Client: My target is acyl-CoA binding protein 3, isoform A, from Cyclorrhapha: MVSFEEATELANKFTKKPTDAEFLEFYGLFKQATVGDVNIEKPGALALKDKAKYEAWSSNKGLSKEAAKEAYVKVYEKYAPKYA

My starting nanobody is: AVQLQASGGGFVQPGGSLRLSCAASGFTSSFSAGGWFRQAPGKEREFVSAIDFDFDRTYYADSVKGRFTISRDNSKNTVYLQMNSLRAEDTATYYCARSSGFGGFRIGRAEKYDVWGQGTQVTVSS

Modelled complex:
């Protein structure tokens, strides 16, 4: 089982680009793990990519930083066979 | 249309310093990353440094670690590369680039970047 820190480094070395939805799984948990609950205003309607990132982060609201780190590692392990 | 303006290059003695700037204009959506690449005559373009705006992380090629620092000023939409302790082998045309897709992975790969500035020349010679 890799650590959260190891998983973030290994994901950056993926040999193929994950889909947008797959990226957002990593992104939302990363922000929850490192910052905590979403702390920004909801982006405007025309900022579609910023909205997707906001929704991915806010969907994890309430997870502790430690729980989010554990969940991130599980997401990494789910996708590593496909992309590592 | 998105445009990147790279500036700050010049001639400097070994051990000197330069600060490169990469200002963005004409964009309608946020960027996910900003990076610097360089190419010396007869060599392939190589990664120098990048800042990932989504994960708030900086990355450096091994050859420049400890000497170069990447940063940004959001109010000016500008990414900077502070280059200290310059060496003759740092001589190259430096290109800045931005990614408008989702950020995160594979930050050191040139194909991640879809907007490129024209280069600025850095020459390190005694």
């Amino acid at each position: 089982m890799v650590s959260f820190e190891e998983a973030t480094e290994l994901a950056n070395k993926f040999t193929k680009k994950p889909t947008d939805a797959e990226f957002l799984e990593f992104y939302g948990l990363f922000k929850q793990a490192t910052v905590g609950d979403v702390n920004i205003e909801k982006p405007g309607a025309l900022a579609l990519k910023d909205k997707a990132k906001y929704e991915a982060w806010s969907s994890n609201k309430g997870l502790s930083k430690e729980a989010a780190k554990e969940a991130y590692v599980k997401v990494y392990e789910k996708y590593a066979p496909k992309y590592a | 249309a998105v445009q990147l303006q790279a500036s700050g290059g010049g001639f400097v003695q070994p051990g000197g310093s330069l600060r490169l700037s990469c200002a963005a204009s004409g964009f309608t959506s946020s960027f996910s990353a900003g990076g610097w690449f360089r190419q010396a005559p007869g060599k392939e373009r190589e990664f120098v440094s990048a800042i990932d705006f989504d994960f708030d992380r900086t990355y450096y090629a091994d050859s420049v670690k400890g000497r170069f620092t990447i940063s940004r000023d959001n109010s000016k939409n500008t990414v900077y590369l502070q280059m200290n302790s310059l060496r003759a082998e740092d001589t190259a045309t430096y290109y800045c680039a931005r990614s408008s897709g989702f950020g995160g992975f594979r930050i050191g790969r040139a194909e991640k970047y879809d907007v490129w500035g024209q280069g600025t020349q850095v020459t390190v010679s005694s």

Where do they meet?

Consultant: All structures and binding effects here are computed rather than measured, and may be mistaken. Numbering each chain sequentially, the site spans target helices bearing Asn12, Phe23, Phe26, Tyr27, Phe30 and Lys53, plus the loop from Phe14 to Pro18. The binder approaches mainly through CDR2 (around 52–59) and CDR3 (around 100–110).

Client: Taking the best design so far as the parent, what does Arg57→Tyr + Arg106→Asp in the binder do?

Consultant: It ranks far lower. The parent's Arg57 hydrogen-bonds to target Thr8, and its Arg106 to target Asn12 and Phe14. The design cannot be placed reliably, though an acid replacing a base is a drastic change.

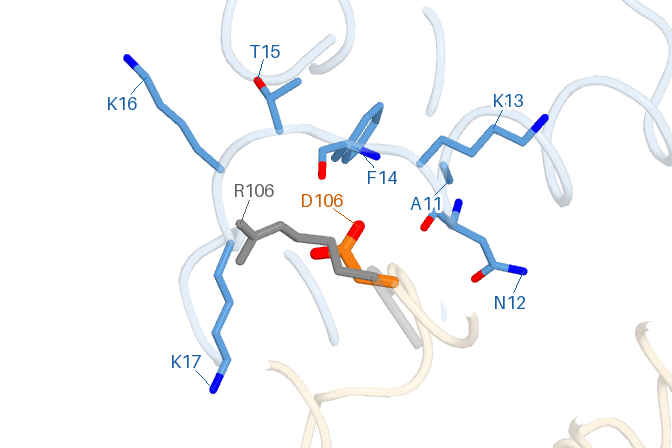
Arg106→Asp near target Asn12, Phe14 and Lys16, with the old side chain gray, the new orange and target residues blue. In every panel, a dashed line is a polar contact in that particular model; only those that persist from model to model count as bonds in the text.

Client: And Phe55→Leu + Gly104→Arg + Phe105→Pro?

Consultant: The calculation strongly disfavors it and settles on no clear arrangement. Binder Phe105 normally nestles among target Ala11, Phe14, Pro18, Phe23 and Phe26. Proline probably cannot fill that hydrophobic pocket, though the swaps' effects are inseparable.

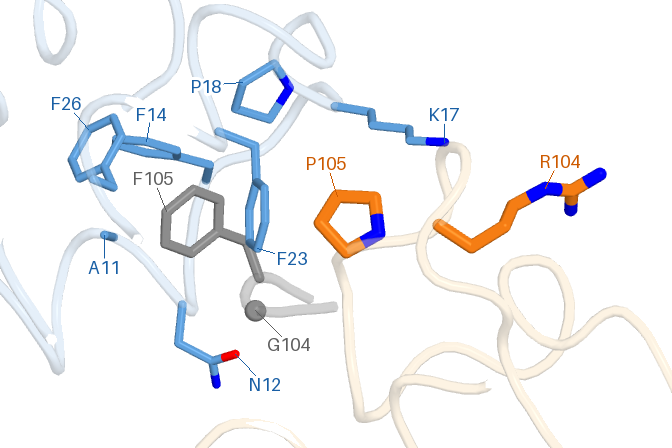
Phe105→Pro + Gly104→Arg, overlaid on the parent's pose, near target Phe14, Pro18 and Phe23.

Client: What about Arg57→Asn + Phe102→Asn + Gly103→Ala?

Consultant: It comes out far behind, with no trustworthy geometry. The parent's Phe102 lies against target Asp20, Phe23, Leu24, Lys49 and Lys53, a surface that small, polar asparagine would presumably cover poorly.

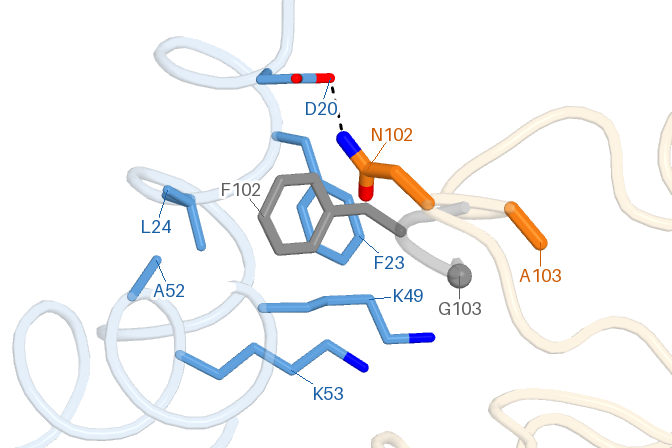
Phe102→Asn + Gly103→Ala beside target Phe23, Leu24 and Lys53.

Client: Phe55→Leu + Arg57→Ser + Ser100→Glu?

Consultant: It ranks about level, so the parent stays. Leucine keeps the contacts with target Phe23, Tyr27 and Phe30, suggesting that position 55 can manage without a ring. Hydrogen bonds from binder 57 to target Thr8 and binder 100 to target Lys49 disappear without evident net cost.

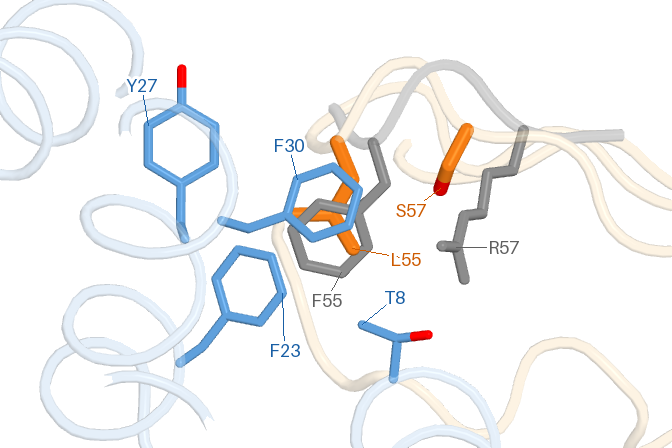
Phe55→Leu + Arg57→Ser with target Thr8, Phe23, Tyr27 and Phe30.

Client: How does Arg57→Thr + Arg106→Gly + Gly108→Arg fare?

Consultant: It is predicted to destabilize the complex. Binder Thr57 loses target Thr8 and Phe30, while binder 106 and 107 give up their hydrogen bonds to target Asn12. The new arginine only grazes the target, and glycine may loosen CDR3.

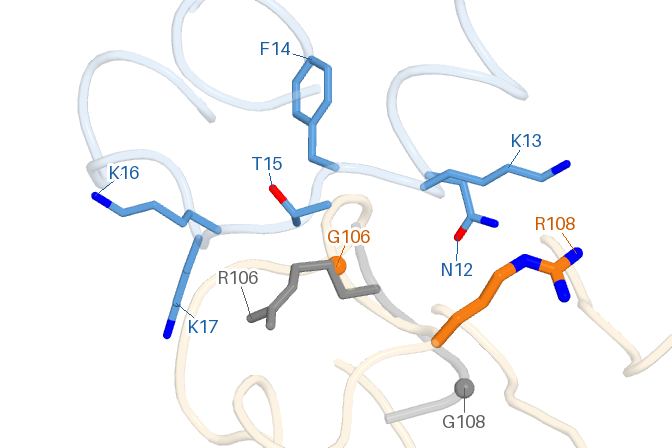
Arg106→Gly + Gly108→Arg near target Asn12, Lys13 and Phe14.

Client: And Asp52→Asn + Gly103→Ile?

Consultant: This ranks higher and becomes the parent. Direct contacts hardly explain it: binder Asn52 makes no lasting contact, and Ile103 only brushes target Lys17. Elsewhere, some contacts go, but binder Ser30 and Ser32 gain hydrogen bonds to target Asp50 and Lys53, and binder Phe55 reaches target Phe26. The loops may be settling differently.

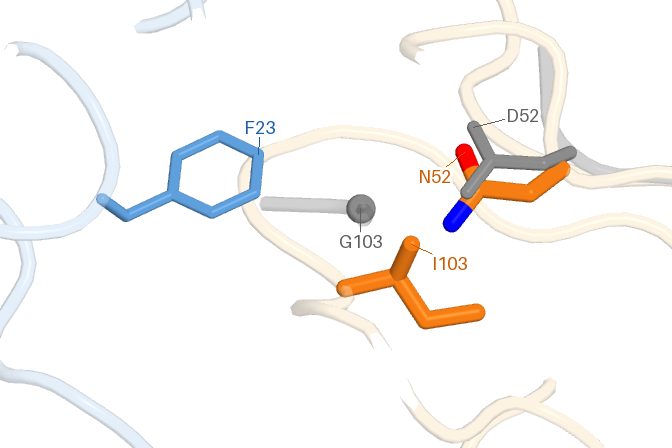
Gly103→Ile + Asp52→Asn with target Phe23.

Client: Ser32→Thr + Tyr59→Trp?

Consultant: That is computed to be highly unfavorable, leaving the binder's placement uncertain. The parent's Ser32 hydrogen-bonds to target Lys53, and its Tyr59 to target Asn12. Added bulk, or losing the tyrosine hydroxyl, could disturb those bonds.

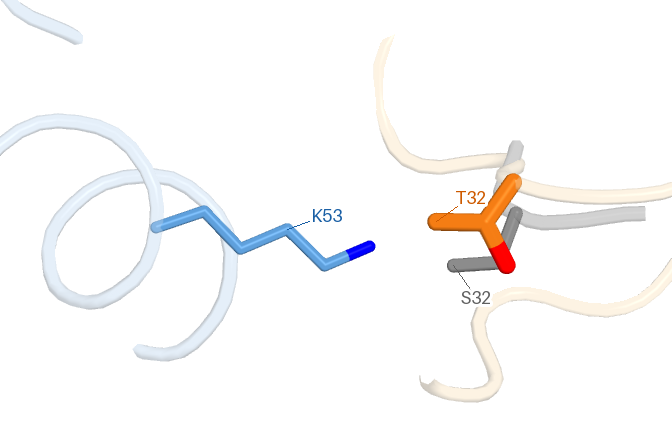
Ser32→Thr, overlaid on the parent's pose, beside target Lys53.

Client: What about Gly104→Phe + Phe105→Asn + Ala110→Pro?

Consultant: It is predicted to stabilize the complex, and all three swaps carry forward. Binder Phe104 takes over the pocket formed by target Ala11, Phe14, Pro18, Phe23 and Phe26, while binder Asn105 hydrogen-bonds to the target backbone at Phe14 and Lys16. Keeping the pocket filled while adding polar bonds plausibly helps. Binder Pro110 has no steady contact, and its share is unknown.

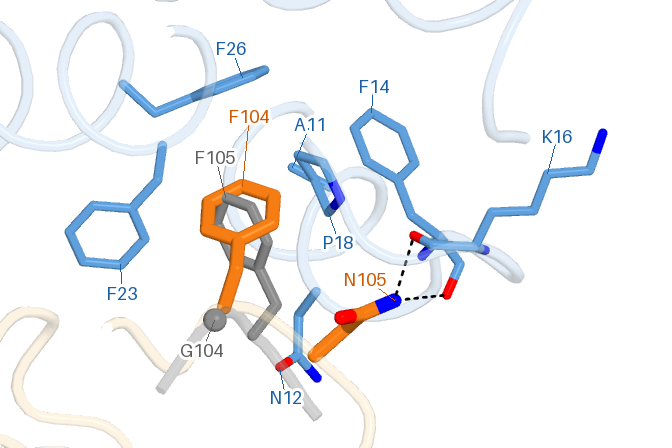
Phe105→Asn + Gly104→Phe among target Phe14, Lys16, Pro18, Phe23 and Phe26.

Client: Phe102→His + Asn105→Trp?

Consultant: It falls far behind in the prediction, without a dependable structure. Histidine offers a smaller, more polar ring to target Phe23 and Leu24, and tryptophan may not reproduce asparagine's bonds to the target loop. Either could be responsible.

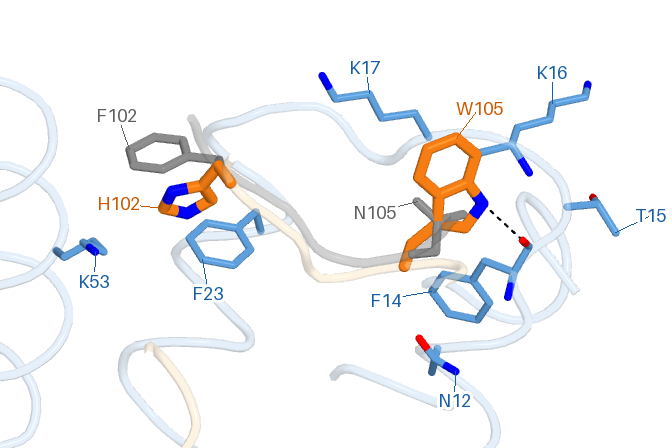
Asn105→Trp + Phe102→His near target Phe14, Lys16, Phe23 and Lys53.

Client: How about Asn52→Asp + Arg57→Thr + Phe102→Leu?

Consultant: This design ranks much lower. In this parent, Arg57 forms a salt bridge with target Glu9, which threonine cannot supply. Binder Leu102 keeps most of the ring's partners but misses target Leu24. Position 52 stays out of contact, though its restored charge might matter.

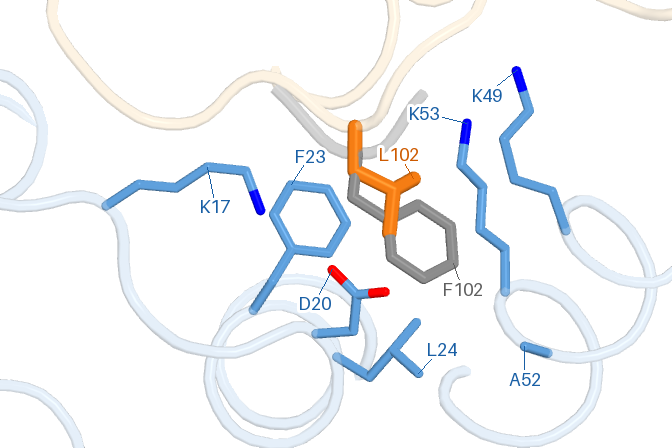
Phe102→Leu with target Asp20, Phe23, Leu24, Lys49 and Lys53.

Client: Arg57→Thr + Ser100→Leu + Ile103→Gly?

Consultant: It is heavily disfavored by the calculation. The salt bridge to target Glu9 goes again, binder Leu100 finds no partner, and binder Asn105 loses its bonds to the target backbone. Glycine at 103 may leave CDR3 less well organized.

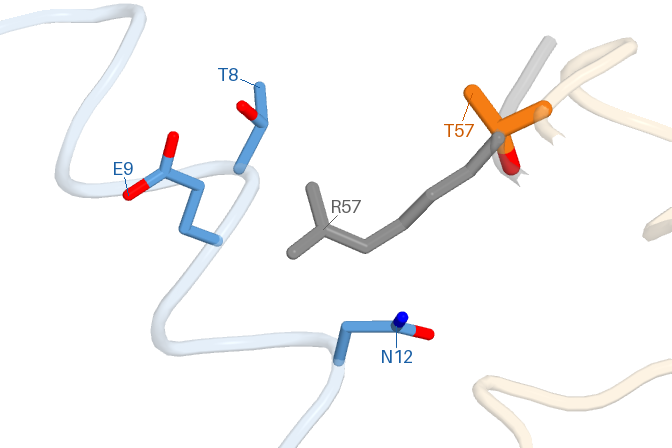
Arg57→Thr near target Thr8, Glu9 and Asn12.

Client: And Ala33→Ser + Arg106→Gln + Gly108→Arg?

Consultant: This comes out ahead and is the new parent. Binder Arg106 bonds to the backbone of target Thr15; glutamine instead bonds to that of target Phe14 and rests against target Lys17. A neutral amide may suit this lysine-rich loop. Binder Ser33 and Arg108 make no steady contact but could contribute indirectly. Meanwhile, binder Ser32, Arg57 and Tyr59 gain hydrogen bonds, although the salt bridge to target Glu9 and binder Asn105's earlier bonds are lost.

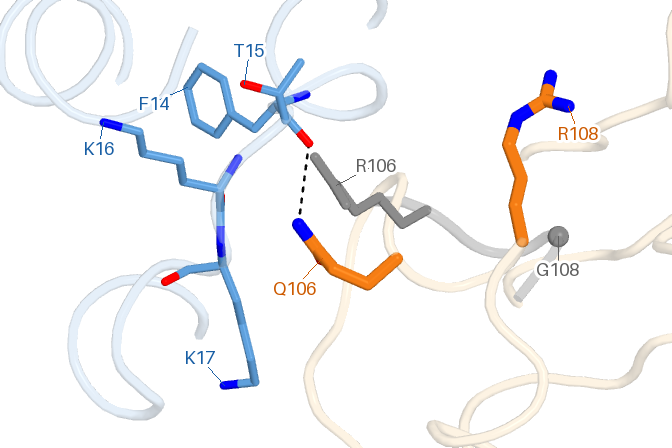
Arg106→Gln + Gly108→Arg beside target Phe14, Thr15, Lys16 and Lys17.

Client: What does Ser30→Arg + Asn105→Tyr + Gln106→Ser do?

Consultant: It is predicted to destabilize the complex greatly. Each position loses hydrogen bonding: 30 to target Asp50, 105 to target Asn12, and 106 to target Phe14. The tyrosine leans on target Lys17, apparently too little compensation.

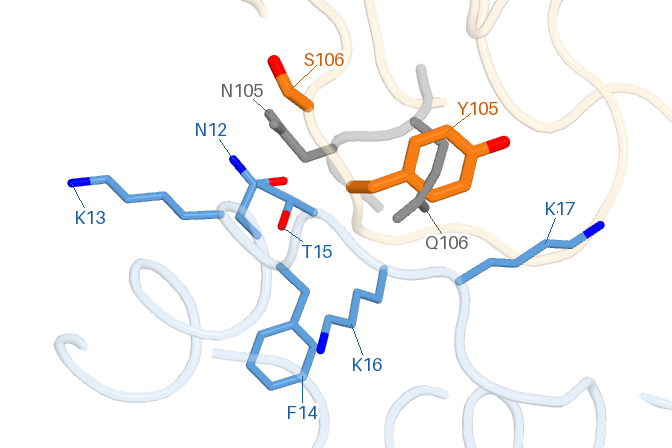
Asn105→Tyr + Gln106→Ser near target Asn12, Phe14 and Lys17.

Client: Arg57→Thr + Ile103→Gly + Phe104→Arg?

Consultant: It ranks far lower, and no convincing complex emerges. Arginine would put a charge in the hydrophobic pocket that binder Phe104 fills, a likely penalty. The other swaps remove side chains touching target Thr8 and Lys17.

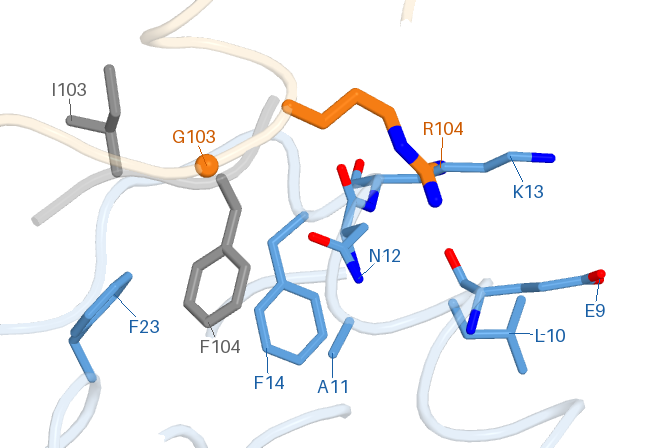
Phe104→Arg + Ile103→Gly, overlaid on the parent's pose, near target Ala11, Phe14 and Phe23.

Client: And Phe55→Val + Ile103→Met + Asn105→Ser?

Consultant: The computed effect is very unfavorable. Binder Val55 retains target Phe30 but loses target Phe23, Phe26 and Tyr27, so it seems too short where leucine suffices. Methionine only skims target Lys17, while serine preserves asparagine's contacts and adds a hydrogen bond.

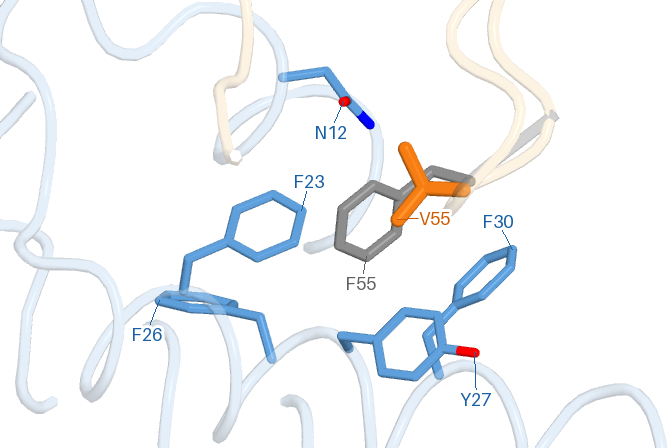
Phe55→Val among target Phe23, Phe26, Tyr27 and Phe30.

Client: Gly101→Trp + Phe102→Tyr?

Consultant: The calculation puts it far behind. Binder Tyr102 keeps target Asp20 and Phe23 but loses target Leu24, Lys49 and Lys53, along with the backbone bond to target Lys17. Tryptophan adds only glancing contact. Its bulk or the new hydroxyl may displace the ring.

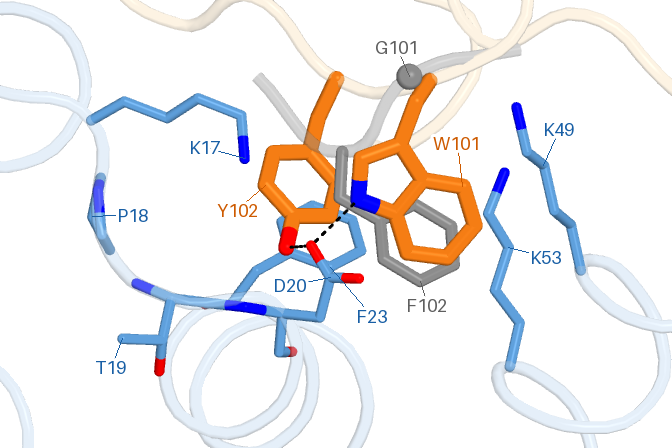
Phe102→Tyr + Gly101→Trp near target Lys17, Asp20, Phe23 and Lys49.

Client: Which design is best overall?

Consultant: The one combining Ala33→Ser + Asp52→Asn + Gly103→Ile + Gly104→Phe + Phe105→Asn + Arg106→Gln + Gly108→Arg + Ala110→Pro. It ranks far above the start, with a confidently predicted interface.

Its sequence is: AVQLQASGGGFVQPGGSLRLSCAASGFTSSFSSGGWFRQAPGKEREFVSAINFDFDRTYYADSVKGRFTISRDNSKNTVYLQMNSLRAEDTATYYCARSSGFIFNQIRRPEKYDVWGQGTQVTVSS

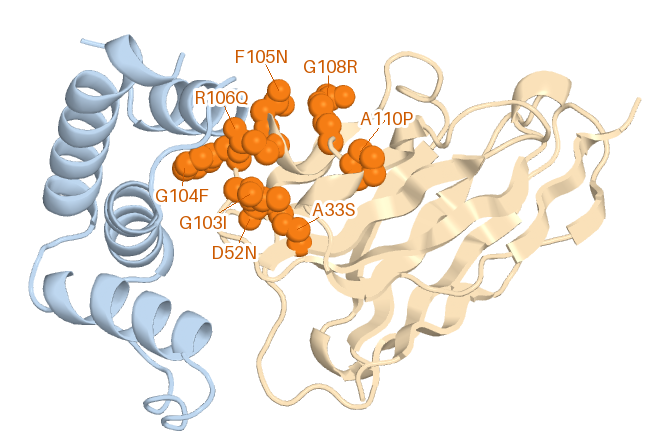
The whole final complex, with the target pale blue, the binder pale orange and side chains that differ from the start as orange spheres.

Client: So what does this target want from a binder?

Consultant: The predictions favor hydrophobic side chains surrounding target Phe23: phenylalanine at binder 102, another at 104 in the pocket beside target Pro18, and phenylalanine at 55, where leucine also appears tolerable.

Around that core, they favor polar partners. Binder Ser30 meets target Asp50, binder Ser32 and Asp54 meet target Lys53, and binder Arg57, Tyr59, Asn105 and Gln106 hydrogen-bond along the target stretch from Thr8 to Phe14. Binder Asn52 and Ile103 are favored as a pair, perhaps for loop shape.

They argue against replacing binder Phe102, shortening 55 to valine, putting charge in the pocket, or stripping the surrounding hydrogen bonds. Threonine at 57 appears only in losing designs, although serine there appears in a level one. Because every design combines swaps, these single-position preferences remain inferences.